User: How does this nanobody sit on its target, phosphoglycerate mutase from Bacilli?

Target: MIKIVYLMRHGQTLFNELKKVQGWCDSPLTELGKEQARQARKYFQSQGIQFGQAYASTQERACDTLEIVCDLPYQRKKGLKEWNFGRFEGEPEFLNPALPYGDFFVYYGGESQEQLMQRMNDTMQAIMQEVNNDLPTLVVSHGAACRNFMRVWEEFAKTDTHQRLGNCCILKFAYEDEKFILLEIVNPNEAEKK

Starting design: EVQLVESGGGLVQPGGSLTLSCAASGFTFSDDDMAWYRQAPGKKRELVAFISDDGRTNYMDSVKGRFTISRDNAKNSVYLQMNSLRAEDTAVYYCAAVWPDEAYPSWGQGTLVTVSS

Backbone model:
Amino acid sequence: MIKIVYLMRHGQTLFNELKKVQGWCDSPLTELGKEQARQARKYFQSQGIQFGQAYASTQERACDTLEIVCDLPYQRKKGLKEWNFGRFEGEPEFLNPALPYGDFFVYYGGESQEQLMQRMNDTMQAIMQEVNNDLPTLVVSHGAACRNFMRVWEEFAKTDTHQRLGNCCILKFAYEDEKFILLEIVNPNEAEKK
Amino acid sequence: EVQLVESGGGLVQPGGSLTLSCAASGFTFSDDDMAWYRQAPGKKRELVAFISDDGRTNYMDSVKGRFTISRDNAKNSVYLQMNSLRAEDTAVYYCAAVWPDEAYPSWGQGTLVTVSS
């Protein structure tokens, strides 16, 4: 059976606006972030999408975003948390090492890129394996988490994977034979500019 | 789709100058930080120069005073002016859009710069 999952990045937060490192630390959604989430809700409604189940990262910014996007009760999963940047949490982003980060943050109490990829994949697999109906699943996570999950499955992607994953971007996957096939990336707030 | 197209590479003598250009499309260029990276044979790709969306710049130590990064948001372009070129500057130079909040650089195809007598 082919299952559908929408993996979504949370709305803009104060630390996004201030360009501060925000992994396992947290900051509130801005008013723009809330509006971005309302636009994502509007997008799902315009497509006639009704979710059967919903999941969010345990981080409040993801939970708050999900609560704006849909009315379902949802489960919180620690495995959906952002990249742990360790001692860099809350520091200005311009102090980060050059991309790609690799295992740099391991030396500061954080995670490697490989660790992030592994836990996101394990968590998304567990979520989809417990789905027992024909309705799509909503999952709200974070920028680097969504990016790195997409990279695990990049070879199966049916769309350009190099697109910007803005706040409240939506990654639509088909799940079949324990594989995630990226079908589409939607930026509800970017589409109106074009 | 995101596209970054570098140009301006070539063969130049030590002490010479080149200007690299990068044309960007498929994203909101004016909101993004941009960078030039380079990769010499057998070495890891390294950051050469960085420019933020509001124009703040940073350079690797070995190119400071010789290289200048700039951007033209109206043309969706970023440039690297390279002066006083040395043999050690020989590399493929890559334009990148830098997205720290998703921990991702989006790369171009690269342009070869060769500094040789």

Expert: Mostly through CDR3. Binder Asp101 forms salt bridges with target Arg9 and Arg164, and binder Glu102 with target Arg147 and Arg164. Binder Tyr37, Leu47 and Pro105 meet the target loop around Leu99. Numbering runs sequentially along each chain. All complexes here are modeled, so structures and binding outcomes are predictions, not measurements.

User: The first round changes binder aspartate 33 to glutamate, proline 100 to glycine, proline 105 to alanine and serine 106 to aspartate. The prolines rest against target Glu93 and Leu99. Should I expect binding to change?

Expert: Yes, for the worse, by prediction. Glu33 pairs with target Lys19 but nears the like-charged Glu93, which Gly100 only grazes. Repulsion or a floppier loop could be responsible.

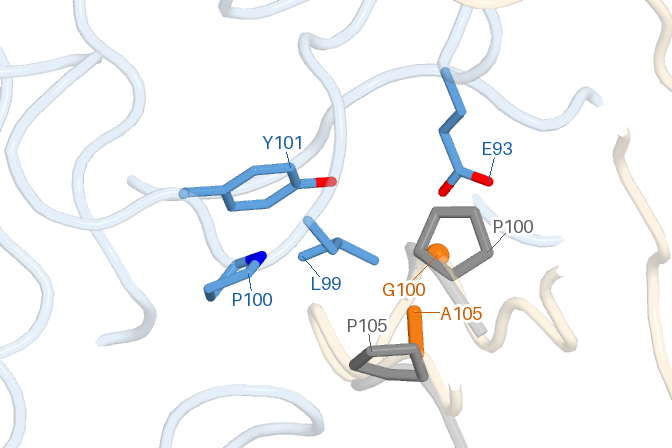
Proline 100 to glycine and proline 105 to alanine near target Glu93 and Leu99, with old side chains gray, new ones orange and target residues blue. Only one of the repeated predictions is pictured each time, with dashes for its possible hydrogen bonds; only those that persist from model to model count as bonds in the text.

User: Is changing glycine 26 to glutamate, phenylalanine 27 to arginine, aspartate 31 to glycine and serine 106 to arginine bad news? The originals at most brush the target.

Expert: No, the prediction is neutral, so the starting design remains the current lead. Gly31 and Arg106 hydrogen-bond to target Lys19 and His162, without evident net benefit.

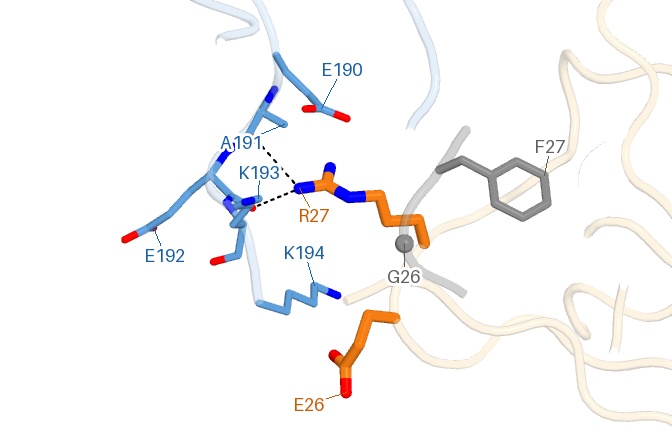
Phenylalanine 27 to arginine and glycine 26 to glutamate, overlaid near target Glu190 through Lys194.

User: What would you anticipate from valine 98 to threonine and proline 100 to phenylalanine? Val98 skims target Leu99, and Pro100 meets target Glu93.

Expert: A predicted improvement, making this the current lead. Phe100 lies against target Glu93, Phe94 and Asn96. Its ring plausibly covers more surface, though the replacements share the credit.

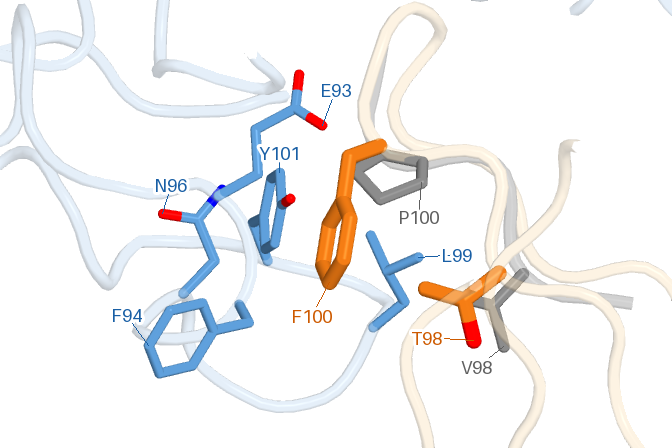
Proline 100 to phenylalanine and valine 98 to threonine near target Glu93, Phe94 and Asn96.

User: Does binding stay intact with aspartate 53 to tryptophan, tryptophan 99 to glutamate, phenylalanine 100 to histidine and aspartate 101 to tyrosine? Their target partners include Lys19, Arg164, Phe94 and Arg9, respectively.

Expert: No, it is predicted to be far worse, and no reliable pose emerges. Removing salt bridges and aromatic packing together probably costs too much.

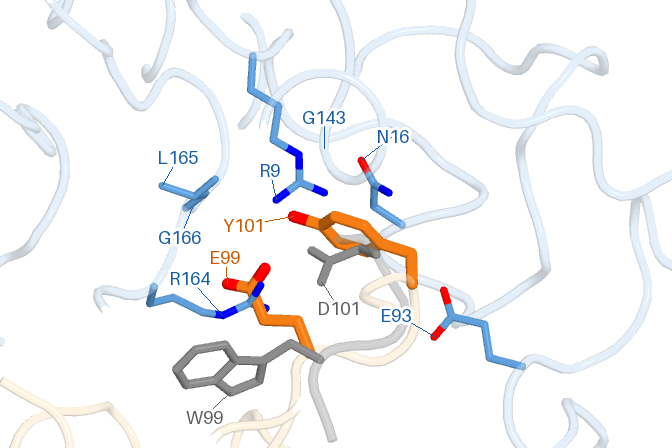
Aspartate 101 to tyrosine and tryptophan 99 to glutamate, laid onto the earlier pose near target Arg9 and Arg164.

User: Real talk, is tryptophan 99 to leucine with glutamate 102 to arginine bad news? Both originals contact target Arg164.

Expert: Yes, predicted binding suffers badly. The binder's placement becomes uncertain, perhaps because a positive charge replaces an acid between target arginines.

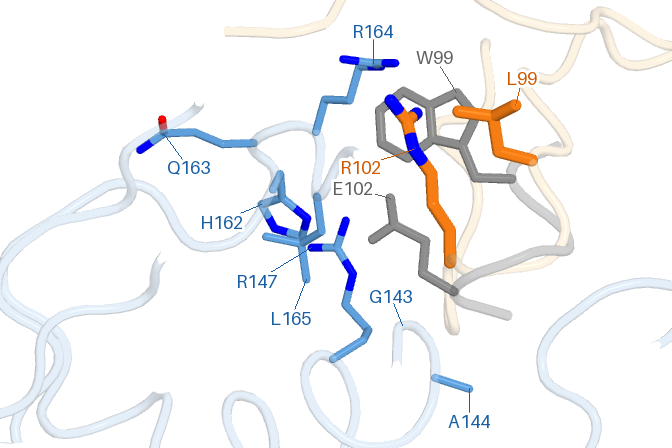
Glutamate 102 to arginine and tryptophan 99 to leucine near target Arg147 and Arg164.

User: What would follow from glycine 26 to methionine, arginine 56 to isoleucine, aspartate 101 to asparagine and glutamate 102 to phenylalanine? Arg56 leans on target Phe94, and the acids hold the target arginines.

Expert: A steep predicted decline, with no trustworthy pose. Losing both negative charges is the likeliest cause.

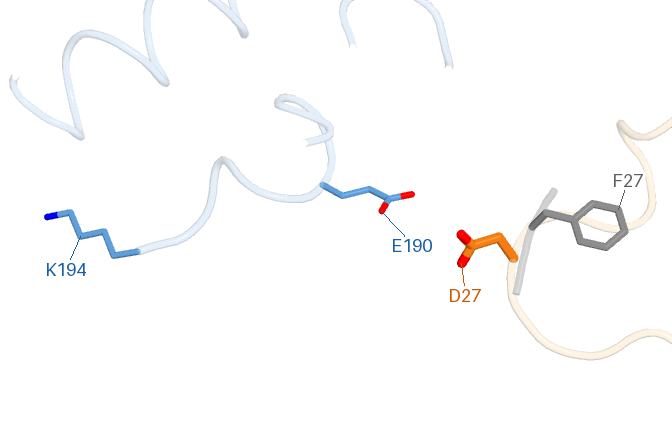
Phenylalanine 27 to aspartate near target Glu190 and Lys194.

User: Take separately the round just before that one, phenylalanine 27 to aspartate. Phe27 has no steady target partner, so should binding hold?

Expert: No, it is predicted to fall sharply. Asp27 has no partner either, though binder Asp32 loses a salt bridge to target Arg164. Direct contacts don't explain a drop this large.

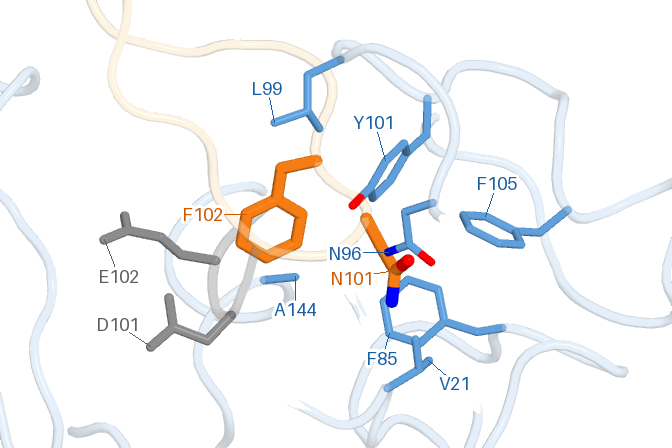
Glutamate 102 to phenylalanine and aspartate 101 to asparagine, laid onto the earlier pose near target Tyr101 and Ala144.

User: Is asparagine 58 to phenylalanine bad news? Asn58 just grazes target Phe94.

Expert: Yes, modeled binding suffers. Phe58 settles against that ring, but binder Tyr37 and Leu47 lose their hold on target Leu99 and Ala98. The added bulk may displace the framework.

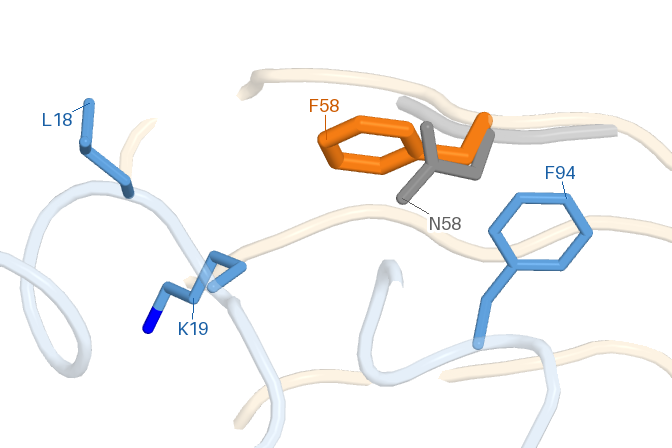
Asparagine 58 to phenylalanine, overlaid near target Lys19 and Phe94.

User: What do you expect from phenylalanine 100 to tyrosine and tyrosine 104 to phenylalanine? Phe100 covers the target patch around Phe94, while Tyr104 touches target Arg147 and hydrogen-bonds to target His162.

Expert: A large predicted decline, without a dependable pose. One hydroxyl is added and another removed, and either could matter.

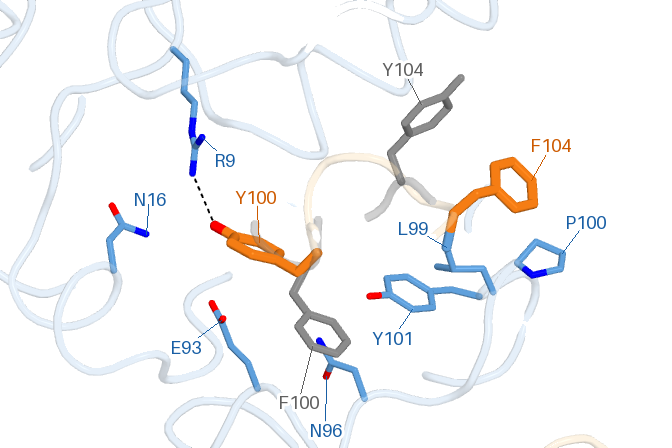
Phenylalanine 100 to tyrosine and tyrosine 104 to phenylalanine, with target Glu93, Asn96 and Leu99.

User: Would asparagine 58 to lysine, at that light contact with target Phe94, change binding?

Expert: Yes, for the better in the prediction, and it becomes the current lead. Lys58 lies along target Phe94 and hydrogen-bonds to the backbone there and at Asn96. A long, flexible donor seems to reach carbonyls that asparagine misses and phenylalanine cannot bond to.

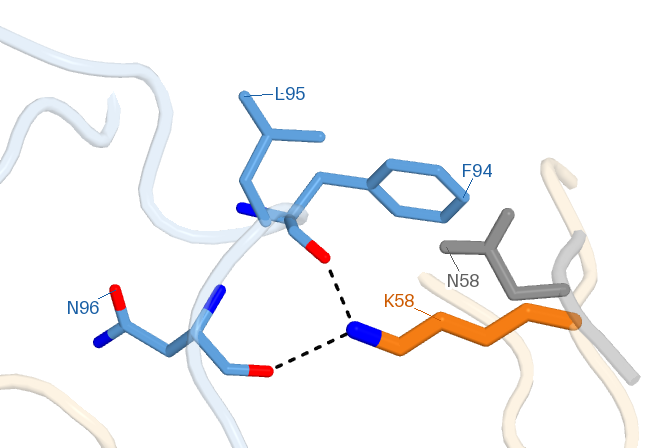
Asparagine 58 to lysine near target Phe94 and Asn96.

User: Is reverting lysine 58 to asparagine and phenylalanine 100 to proline bad news? Both currently touch target Asn96.

Expert: Yes, computed binding suffers greatly. Asn58 makes no steady contact, and Pro100 keeps only target Glu93. Thr98 remains, so it apparently cannot sustain the gains alone.

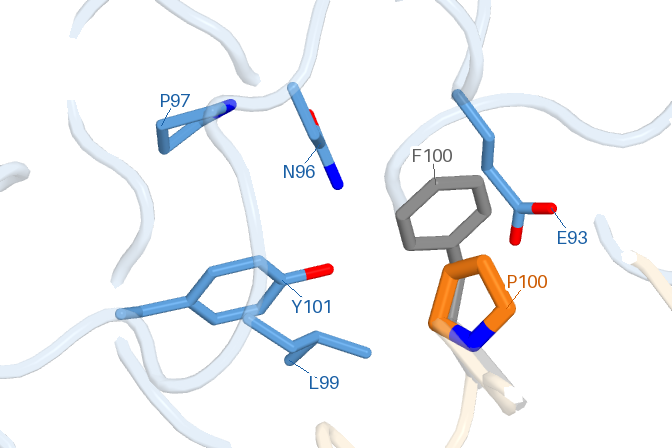
Phenylalanine 100 to proline near target Glu93 and Asn96.

User: What about aspartate 53 to tyrosine, alanine 103 to valine, tyrosine 104 to histidine and proline 105 to serine? Their target partners include Lys19, Trp83, Arg147 and Leu99, respectively.

Expert: Expect a severe decline. The pose shifts, Tyr53 touches target Lys19 without a salt bridge, Val103 moves to target Leu99, and His104 and Ser105 largely disengage. Ala103's niche may be too tight for valine, though nothing isolates that.

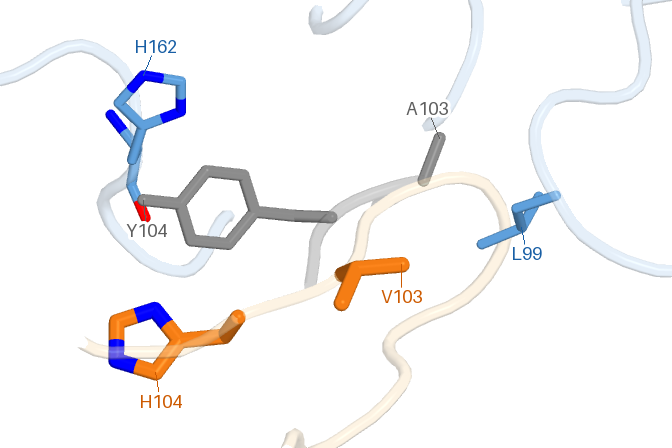
Tyrosine 104 to histidine and alanine 103 to valine, overlaid near target Leu99 and His162.

User: Should binding change with aspartate 32 to alanine, aspartate 33 to asparagine, aspartate 54 to glutamate and proline 105 to valine? Asp33 pairs with target Lys19 but lies near target Glu93, Pro105 meets target Leu99, and the others make little or no contact.

Expert: It is predicted to improve, and this becomes the current lead. Val105 keeps target Leu99, now joined by binder Thr98 and Phe100. Asn33 sheds both the salt bridge and the repulsion. Fuller packing and less charge conflict may each help.

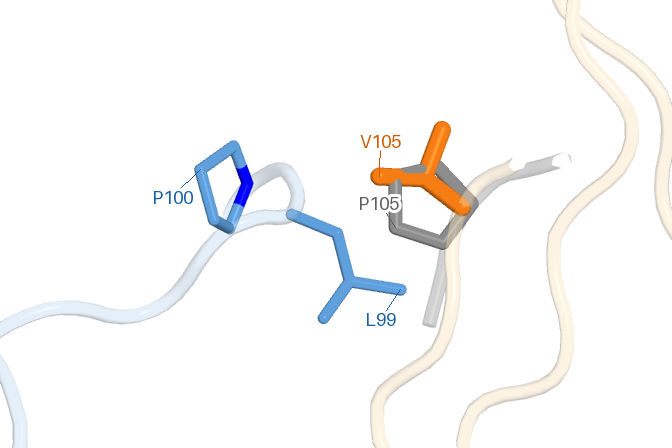
Proline 105 to valine near target Leu99 and Pro100.

User: Is phenylalanine 50 to tryptophan with glutamate 102 to glutamine bad news? Phe50 touches target Phe94, and Glu102 bridges target Arg147 and Arg164.

Expert: Yes, predicted binding suffers. Trp50 keeps its partner, while Gln102 hydrogen-bonds to target Arg147 but forms no salt bridges. The missing charge probably matters.

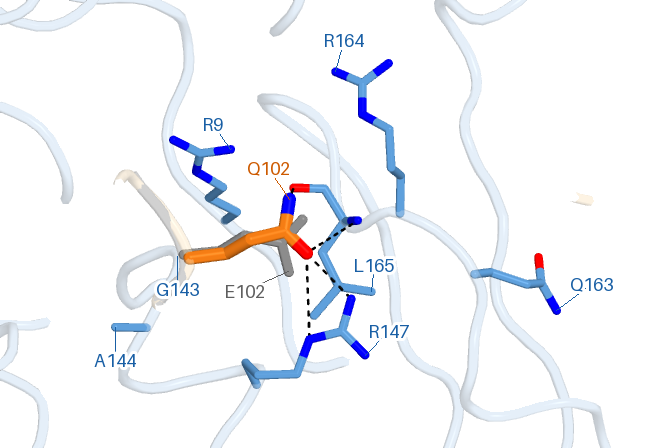
Glutamate 102 to glutamine near target Arg147 and Arg164.

User: What would you anticipate from glutamate 102 to alanine alone, between those same arginines?

Expert: A predicted decline. Ala102 touches only target Gly143, losing the salt bridges and a hydrogen bond to the target's Leu165 backbone. This suggests the glutamate itself contributes.

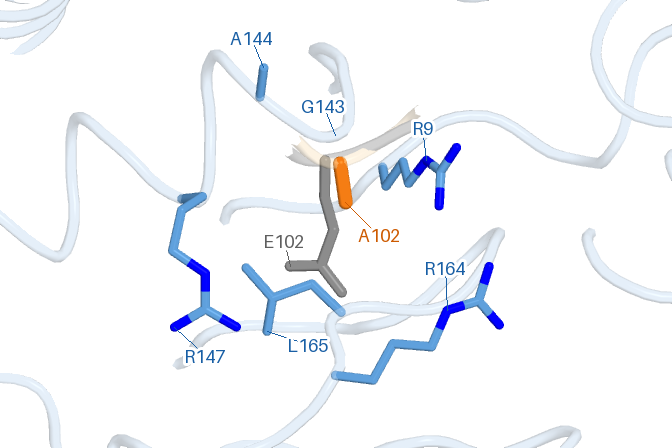
Glutamate 102 to alanine near target Gly143, Arg147 and Arg164.

User: Which design comes out best?

Expert: The one carrying Ala32, Asn33, Glu54, Lys58, Thr98, Phe100 and Val105. It has a confidently modeled interface and is predicted to bind far better than the start.

Final design: EVQLVESGGGLVQPGGSLTLSCAASGFTFSDANMAWYRQAPGKKRELVAFISDEGRTKYMDSVKGRFTISRDNAKNSVYLQMNSLRAEDTAVYYCAATWFDEAYVSWGQGTLVTVSS

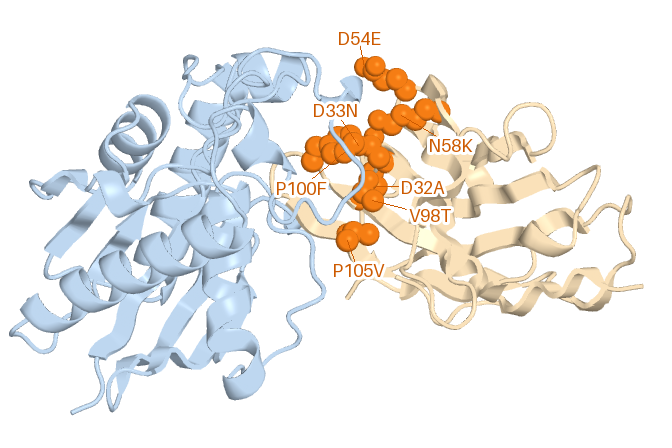
The final complex, with the target pale blue, the binder pale orange and changed side chains as orange spheres.

User: So what does this target want from a binder?

Expert: The predictions favor acids at binder positions 101 and 102, facing target Arg9, Arg147 and Arg164. Along the target stretch from Glu93 to Leu99, they favor lysine at binder position 58 and, on evidence from combined replacements, phenylalanine at 100 and a compact nonpolar side chain at 105. Binder Asp53, Trp99, Ala103 and Tyr104 look worth keeping, as do the framework contacts of Tyr37 and Leu47.

They disfavor removing or reversing the binder's CDR3 negative charges, placing phenylalanine at 58, or putting aspartate at 27, even though that position makes no steady contact.